User: The site I'm looking at on the YokE-like PH domain-containing protein from Sphingobacterium poses a mixed problem. Exposed aromatic rings near its C-terminal end (Phe151, Phe152, Trp155, Phe156, Phe158) want greasy cover, while charged residues such as Asp25, Glu34, Arg67, Lys109 and Arg145 want partners of opposite charge. The starting binder is a three-helix minibinder.

Target sequence: MTAQTPEEFIYKGKRYQSLYAEPLDQYLQKQNFEFQPIASSCWRGYSGLWVISDNKLFLTHFSGAIRIYQTEKNEFSPDRSYEIKNISLNYLFPNQQNVFAKWFSGEIKLVKRIKLSGDNYHDTVYKNLIQLTFEKGIIVNEEIRENKRSFFSKWFYF
Starting binder sequence: SLTPEEEAEYIALIKELAIELHALVAESLRKYDSFSKKQRKQFKQTMRDFKAEMNKNGEKMSLQETAQFVMDTIAKLKDTLAQ

Backbone model:
Amino acid sequence: MTAQTPEEFIYKGKRYQSLYAEPLDQYLQKQNFEFQPIASSCWRGYSGLWVISDNKLFLTHFSGAIRIYQTEKNEFSPDRSYEIKNISLNYLFPNQQNVFAKWFSGEIKLVKRIKLSGDNYHDTVYKNLIQLTFEKGIIVNEEIRENKRSFFSKWFYF
Amino acid sequence: SLTPEEEAEYIALIKELAIELHALVAESLRKYDSFSKKQRKQFKQTMRDFKAEMNKNGEKMSLQETAQFVMDTIAKLKDTLAQ
Repeated sequence: MTAQTPEEFIYKGKRYQSLYAEPLDQYLQKQNFEFQPIASSCWRGYSGLWVISDNKLFLTHFSGAIRIYQTEKNEFSPDRSYEIKNISLNYLFPNQQNVFAKWFSGEIKLVKRIKLSGDNYHDTVYKNLIQLTFEKGIIVNEEIRENKRSFFSKWFYF
Repeated sequence: SLTPEEEAEYIALIKELAIELHALVAESLRKYDSFSKKQRKQFKQTMRDFKAEMNKNGEKMSLQETAQFVMDTIAKLKDTLAQ
């Protein structure tokens, strides 16, 4: 599997990446957007930058591409015809700059990328893992531990 | 519990399954623009479910559970491609 572009997190003044977390996905599942895969390294078709401040999760930057289908008004514009529209944070959250992720409950595993070689994320070594548990966008638990699963991260995702 | 030989066999199997999964995802992306709406939804859901399960249980799964989970994901991608 091609290494995916991770979501980015700023926490306590340091920059981290997620192992598998996509916090915006819980919000997007309630929307009617169809994101276009950007590249083999970004199947989800979007990326975000998150800031964790005062135990709250905020989305501060967003970039994505969505499909816009033409209407079925005539036979020469079939359902398969579409355009790609690039969208930003303001498109999803009009007139907001630091969007509180009140929709998000779940875990985010923050890692600090230390090394890359070969196919980038295959040999990435993560020394420490910060596991944050969120309820409605607010941290309710934090566990700092060693990353003990480098074997599977090598093959399936970093 | 697994013997060392059985463990090595599962590790080798998981490596082979990972290679097959990578190939199927790459094929799905090459064909994405020609997918039907149903196929695009199925592909996205399969990948979303894979990430969610790895996030929640990836560190907790046994070698046997990992192999089965990857095989199930492969089967879903093959089904989507065959439509």

Reply: One caution before we compare variants: nothing here has been measured at the bench, and every structure and every effect on binding is a computed prediction. The starting binder is the first reference.

User: My supervisor wants this checked: is the Asp33→Leu + Lys44→Asn + Val70→Tyr version a better binder than the reference?

Reply: No, it's predicted to be a much poorer one, so the reference stays. In the reference, Asp33 on helix 1 forms a salt bridge with target Arg67 and hydrogen bonds to Gln36 and Tyr82. Lys44 on helix 2 bonds to the backbone of Phe35, and Val70 on helix 3 touches Phe156. The model can't place the three new side chains reliably, so their contacts explain little. Leu33 has no charge to offer Arg67, which probably hurts, but the three substitutions aren't separated.

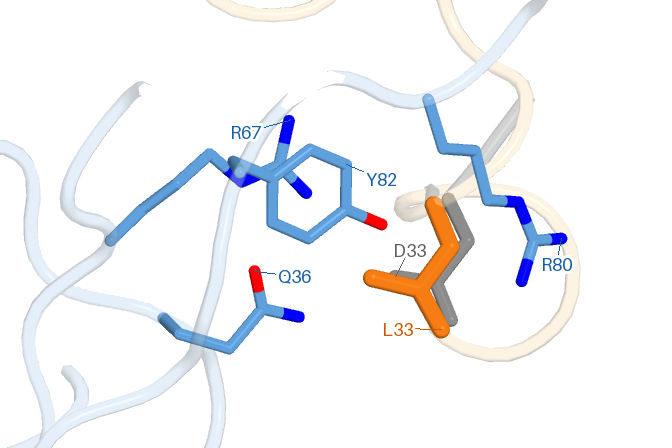
Close-up of Asp33→Leu, old side chain gray, new one orange, and target residues Gln36, Arg67, Arg80 and Tyr82 blue. In every panel, a dashed line is a polar contact in that particular model; some don't hold up in repeat predictions, and the text doesn't count them.

User: Judge the Lys15→Glu + His22→Val variant: does binding to the target drop?

Reply: No, it's predicted to hold steady, and the reference is kept. Both positions are on helix 1. Lys15 lies against target Trp155, which Glu15 hardly reaches. His22 touches Met1 and its side chain bonds to the backbone of Trp155; Val22 keeps only Met1. The contacts don't show why these losses cost so little.

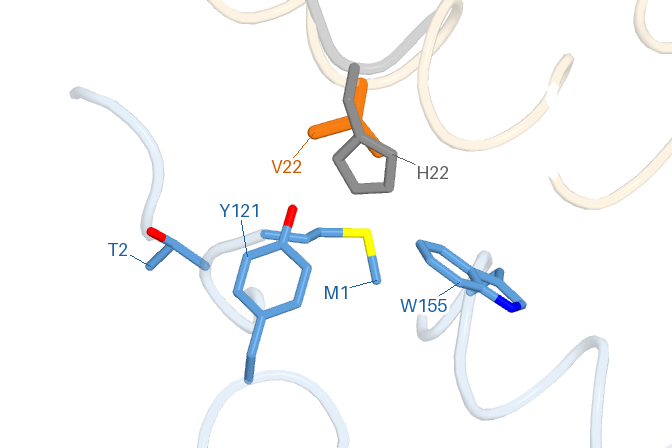
Close-up of His22→Val with target residues Met1, Thr2, Tyr121 and Trp155.

User: If the binder carried Ile11→Arg + Leu63→Ile, would its binding get stronger?

Reply: No, it's expected to stay about the same, so the reference is unchanged. Ile11, on helix 1, rests on target Phe151, and so does Arg11. The carbon stem of Arg can probably cover a ring much as Ile does. Residue 63, on helix 3, has no steady target contact in either form.

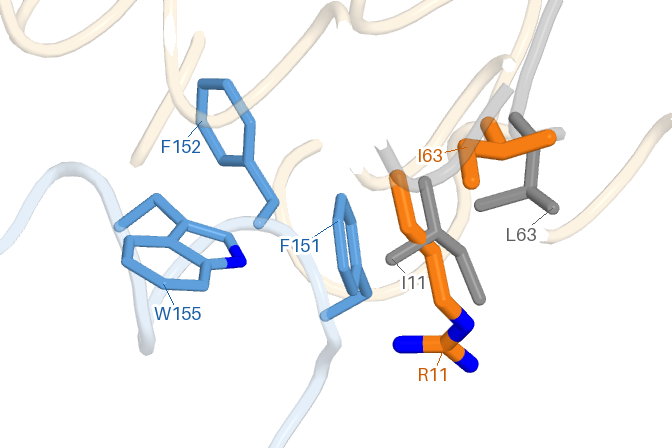
Close-up of Ile11→Arg and Leu63→Ile with target residues Phe151, Phe152 and Trp155.

User: Is the Arg48→Gln + Asn55→Ala version the better binder?

Reply: No, it's predicted to be poorer, and the reference stands. On helix 2, Arg48 pairs with target Asp25, whereas Gln48 turns up against Trp43. Asn55 touches Tyr20, and its backbone bonds to Lys109; Ala55 keeps only the Tyr20 contact. Losing the positive charge opposite Asp25 is a likely cost, though Ala55 may share the blame.

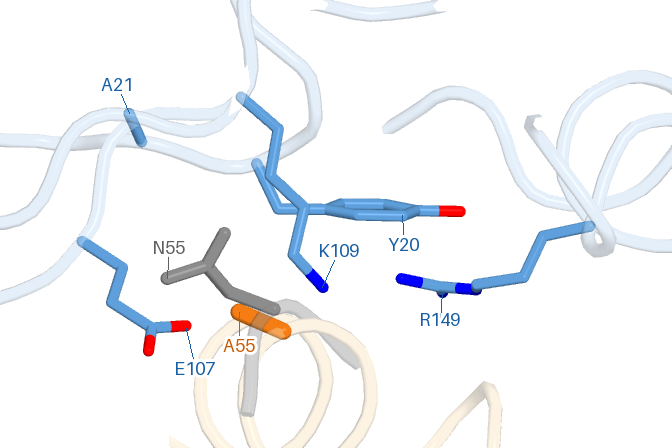
Close-up of Asn55→Ala with target residues Tyr20, Ala21, Glu107, Lys109 and Arg149.

User: Judge Leu29→Phe + Lys44→Gln: does binding drop?

Reply: No, it's predicted to climb, so this variant becomes the reference. On helix 1, Leu29 touches target Pro37, Ser40 and Trp43; Phe29 covers Pro37, Ala39 and Ser40. On helix 2, the side chain at 44 switches its hydrogen bond from the backbone of Phe35 to that of Trp43. A broad aromatic ring plausibly suits this loop, but the gain belongs to the pair.

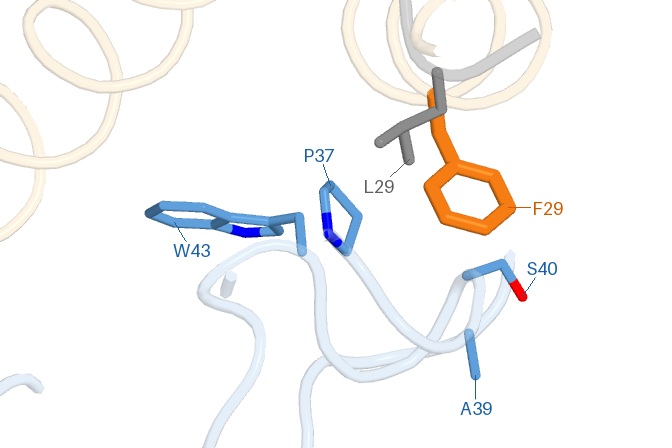
Close-up of Leu29→Phe with target residues Pro37, Ala39, Ser40 and Trp43.

User: With that reference, would Phe50→Tyr + Glu59→Leu make binding stronger?

Reply: No, it's expected to weaken instead, so the substitutions are dropped. Both sit on helix 2. Phe50 lies on target Phe156 and Phe158; Tyr50 keeps Phe158 and bonds to the backbone of Phe156. Glu59 forms salt bridges with Lys109 and Arg145, while Leu59 only touches Leu19 and Lys109. Giving up a negative charge between two positive ones probably hurts, though Tyr50 can't be cleared.

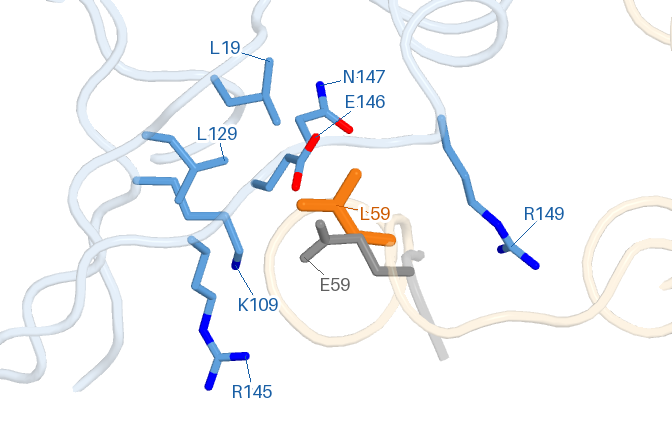
Close-up of Glu59→Leu with target residues Leu19, Lys109, Leu129, Arg145, Glu146, Asn147 and Arg149.

User: And Ala26→Lys + Phe35→Leu + Lys51→Leu: is it better than the reference?

Reply: Yes, it's predicted to be the better binder, and it becomes the reference. Lys26 on helix 1 makes only faint contact with target Thr2 and Ser40, and loop residue 35 has no steady contact before or after. On helix 2, Lys51 pairs with Glu22 but also sits near the like-charged Arg44. Leu51 gives up that salt bridge and lies against Tyr20, Trp43 and Phe158. A greasy side chain likely fits these rings better, but the variant doesn't isolate it.

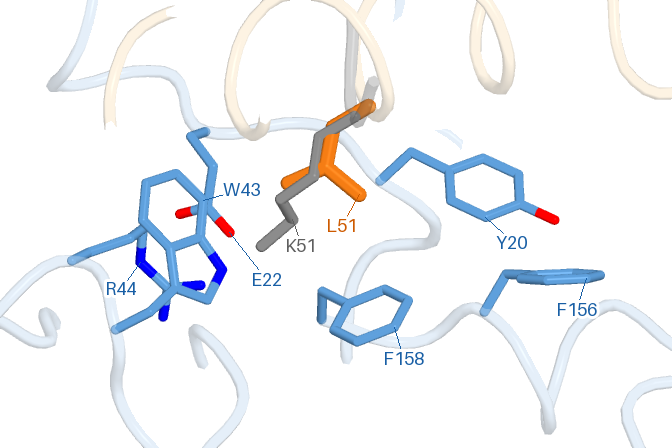
Close-up of Lys51→Leu with target residues Tyr20, Glu22, Trp43, Arg44, Phe156 and Phe158.

User: Judge Arg40→Ile + Glu59→Asp: does binding drop?

Reply: No, it's predicted to hold steady, and the reference is retained. On helix 2, Arg40 pairs with target Glu34 and bonds to Tyr69, though it lies close to like-charged Arg67. Ile40 has none of this and touches Pro37 instead. Asp59 keeps the salt bridges to Lys109 and Arg145 but loses a bond to the backbone of Lys148. Keeping the acid at 59 may be what limits the damage there.

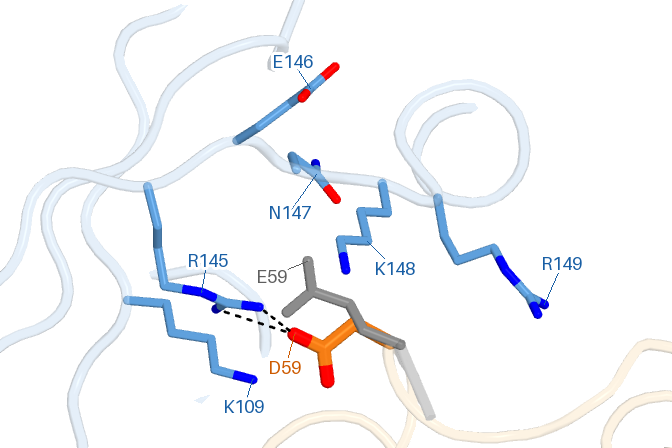
Close-up of Glu59→Asp with target residues Lys109, Arg145, Glu146, Asn147, Lys148 and Arg149.

User: If the binder carried Ala18→Phe + Arg48→Leu, would it bind more strongly?

Reply: No, it's expected to weaken greatly, so the reference stays. Ala18 on helix 1 touches target Phe156; Phe18 reaches Trp155, Phe156 and Phe158. Yet nearby contacts vanish, including those of Ile14 with Trp155 and Leu21 with Phe156, perhaps because the bulky ring crowds them out. On helix 2, Leu48 leaves Asp25 and Gln29 for Trp43. Either substitution could be responsible.

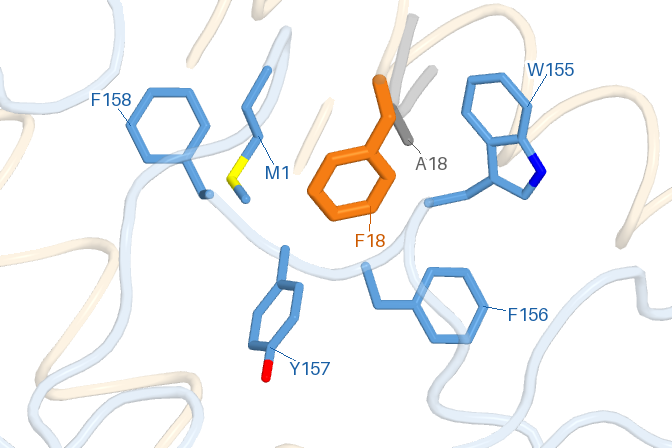
Close-up of Ala18→Phe with target residues Met1, Trp155, Phe156, Tyr157 and Phe158.

User: My supervisor also asks about Ile14→Met + Arg40→Lys + Asn55→His. Better than the reference?

Reply: No, it's predicted to be far poorer, and the reference holds. On helix 1, Met14 keeps target Trp155 and Phe156 but loses Phe152. On helix 2, Lys40 still bonds to Tyr69 but no longer pairs with Glu34, and His55 keeps the hydrogen bonds of Asn55 to Glu107 and Lys109. These modest changes don't explain so large a fall.

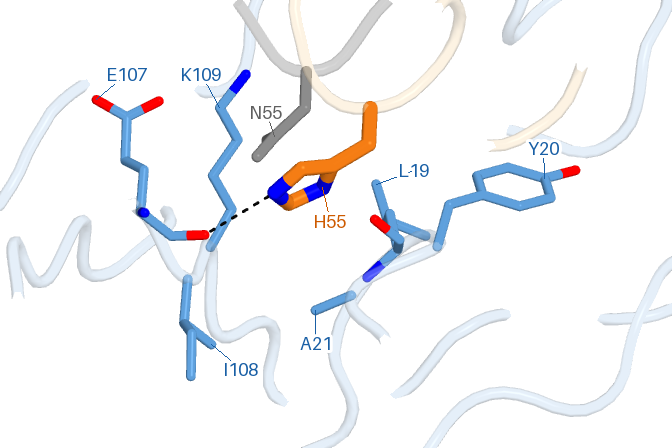
Close-up of Asn55→His with target residues Leu19, Tyr20, Ala21, Glu107, Ile108 and Lys109.

User: Judge Lys15→Val + Met47→Ile + Met54→Leu: does binding drop?

Reply: Yes, it's predicted to drop sharply, so nothing is carried forward. Val15, on helix 1, stays on target Trp155. On helix 2, Met47 gives up Trp43 and Phe158 as Ile47 moves to Met1. Met54 touches Tyr20 and Phe156, while Leu54 touches Tyr20, Phe152 and Phe158. Branched Ile may lack the reach of flexible Met at 47, but the three effects can't be told apart.

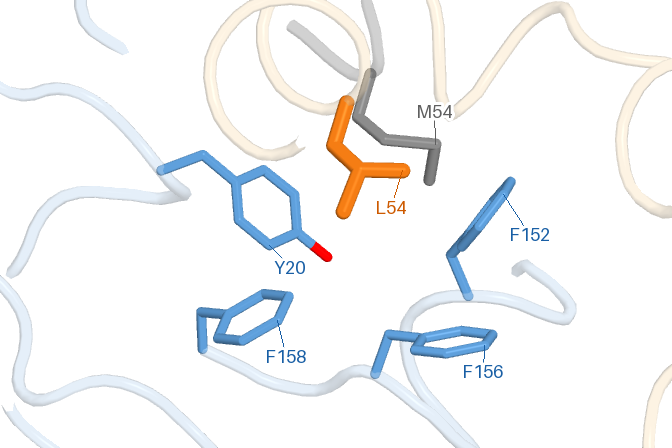
Close-up of Met54→Leu with target residues Tyr20, Phe152, Phe156 and Phe158.

User: Would Tyr32→His + Arg40→Gln make binding stronger?

Reply: No, it's expected to weaken badly instead, and the reference is unchanged. Tyr32, on helix 1, lies over target Gln36 and Pro37; Arg40, on helix 2, pairs with Glu34 and bonds to Tyr69. Neither replacement is placed reliably, so the new contacts can't explain the loss.

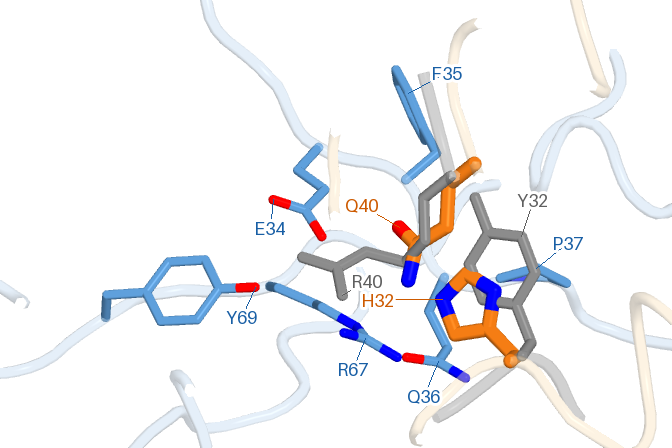
Close-up of Tyr32→His and Arg40→Gln with target residues Glu34, Phe35, Gln36, Pro37, Arg67 and Tyr69.

User: Is Ser28→His + Thr66→Leu a better binder than the reference?

Reply: Yes, it's predicted to be better, and it becomes the reference. Ser28 on helix 1 has no steady contact, and His28 only grazes target Pro37 and Trp43. On helix 3, residue 66 meets Phe152 in both forms. Leu offers that ring more greasy surface than Thr, a plausible source of the gain, though His28 arrives with it.

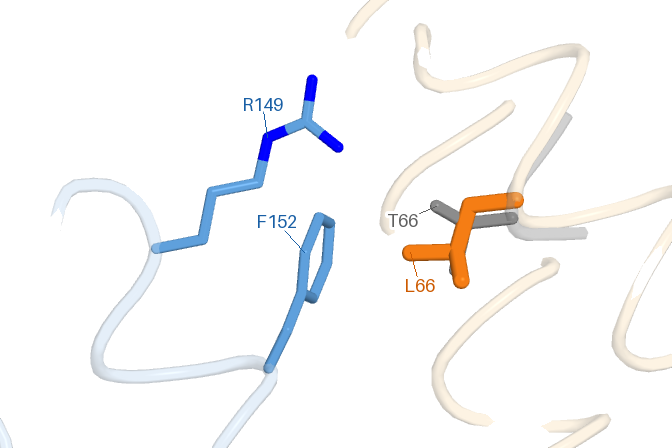
Close-up of Thr66→Leu with target residues Arg149 and Phe152.

User: Judge Lys15→Arg + Gln44→Leu: does binding drop?

Reply: Yes, it's predicted to drop, so the reference stays. Arg15 remains on target Trp155, as Lys15 does. On helix 2, Gln44 touches Trp43 and bonds to its backbone; Leu44 keeps the touch but can't make the bond. That lost bond is a reasonable suspect, not a proven one.

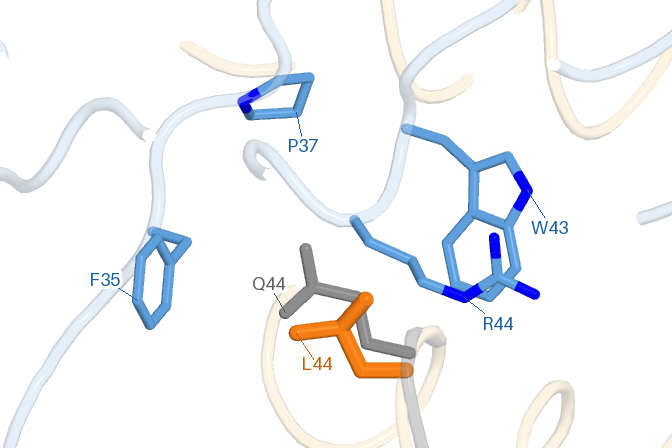
Close-up of Gln44→Leu with target residues Phe35, Pro37, Trp43 and Arg44.

User: If the binder carried Leu51→Arg + Asn55→Gln, would binding get stronger?

Reply: No, it's expected to weaken instead, and Leu51 and Asn55 are kept. Arg51 gains a salt bridge with target Glu22 and bonds to the backbones of Leu19 and Phe158, still touching Tyr20 and Trp43. Gln55 keeps the contacts of Asn55. A charge among rings and close to like-charged Arg44 may cost more than the new bonds repay.

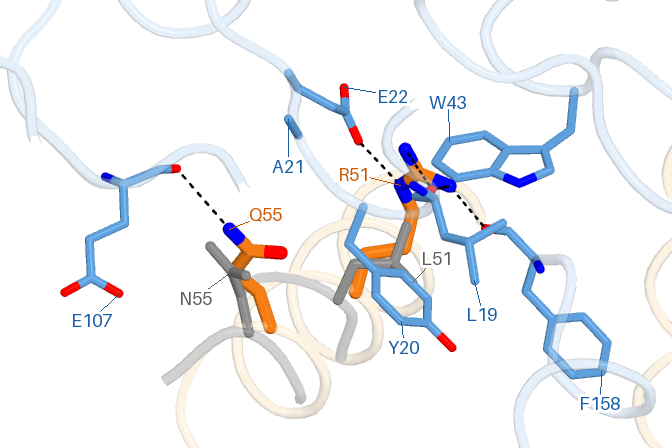
Close-up of Leu51→Arg and Asn55→Gln with target residues Leu19, Tyr20, Ala21, Glu22, Trp43, Glu107 and Phe158.

User: How about Leu24→Val + Phe29→Leu: the better binder?

Reply: No, it's predicted to be poorer, so the reference keeps Phe29. Both positions are on helix 1, and residue 24 has no steady contact in either form. Phe29 spans target Pro37, Ile38, Ala39 and Ser40; Leu29 loses Ile38 and Ala39 and gains Trp43. The smaller side chain probably covers the loop less well.

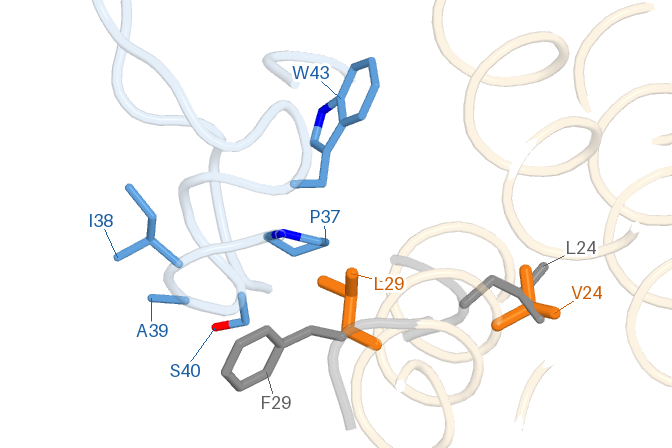
Close-up of Phe29→Leu and Leu24→Val with target residues Pro37, Ile38, Ala39, Ser40 and Trp43.

User: Judge Arg40→Gln + Arg48→Glu + Leu66→Met: does binding drop?

Reply: Yes, it's predicted to drop severely, and the reference is kept. Arg40 pairs with target Glu34, Arg48 touches Asp25, Gln29 and Trp43, and Leu66 lies on Phe152. None of the replacements is placed dependably. Glu48 would put a negative charge near Asp25, a likely penalty, but the blame can't be divided.

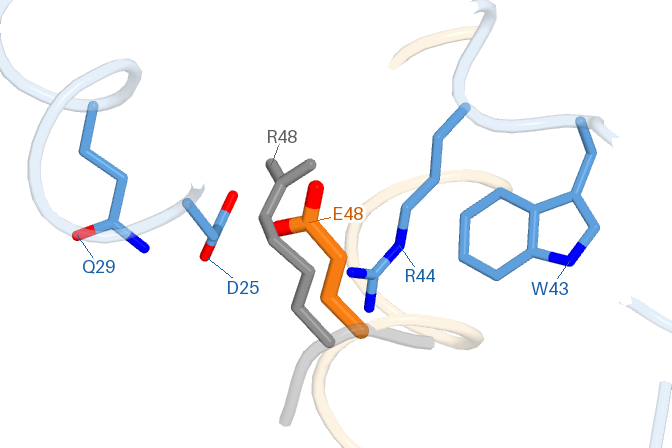
Close-up of Arg48→Glu with target residues Asp25, Gln29, Trp43 and Arg44.

User: Would Lys15→Tyr + Asp33→Glu + Met54→Tyr strengthen binding?

Reply: No, it's expected to weaken it greatly, so the reference survives. Tyr15 swaps target Trp155 for Phe151. Glu33 keeps the salt bridge to Arg67 and the bond to Tyr82. Tyr54 trades Tyr20 and Phe156 for Phe152 and Phe158. The whole binder shifts on the target, perhaps because the two added rings are too bulky, though no single change is isolated.

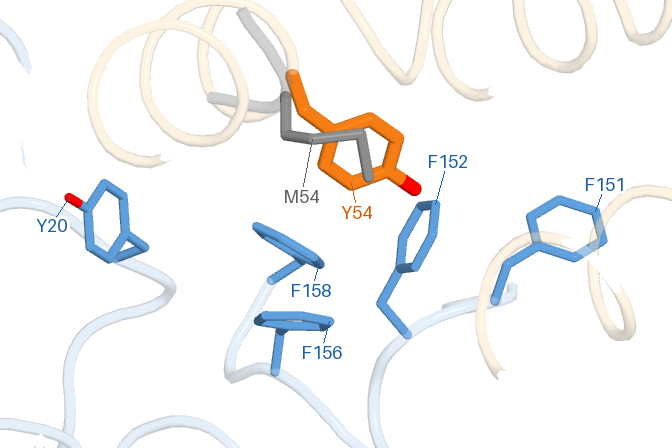
Close-up of Met54→Tyr with target residues Tyr20, Phe151, Phe152, Phe156 and Phe158.

User: Which design is best overall, then?

Reply: The current reference, predicted to bind far better than the start. It carries Leu29→Phe, Lys44→Gln, Ala26→Lys, Phe35→Leu, Lys51→Leu, Ser28→His and Thr66→Leu.

Final binder sequence: SLTPEEEAEYIALIKELAIELHALVKEHFRKYDSLSKKQRKQFQQTMRDFLAEMNKNGEKMSLQELAQFVMDTIAKLKDTLAQ

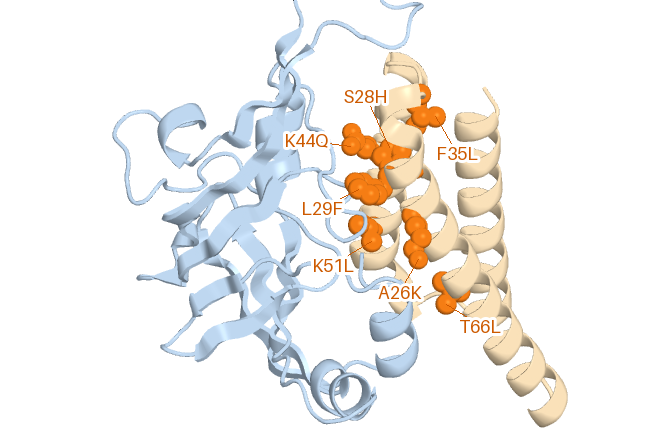
The whole final complex, target pale blue and binder pale orange, with side chains that differ from the start as orange spheres.

User: So what does this target want from a binder?

Reply: The predictions favor greasy side chains over the target's rings: Ile14, Leu21, Phe50, Met54 and Leu66 around Phe152, Trp155, Phe156 and Phe158, and Leu51 against Tyr20, Trp43 and Phe158. Phe29 suits the Pro37 to Ser40 loop; Leu there goes with weaker predicted binding in both directions of the swap, each time alongside another change.

Charge should match at the edges. An acid at 59 faces Lys109 and Arg145, with Asp tolerated and Leu not favored. Asp33 faces Arg67, and Arg48 sits by Asp25, where Gln, Leu and Glu all appear in weaker variants. Gln44 offers a polar side chain to the backbone of Trp43. Arg40 is less clear: Lys and Gln appear in much weaker variants, yet Ile comes out level.

What to avoid is extra bulk at Ala18, a charge at 51, and casual swaps at Asn55, where Ala, His and Gln all come with losses. Some positions look forgiving, as Ile11→Arg suggests. Nearly all these lessons come from combined substitutions, so each is a lead to test singly.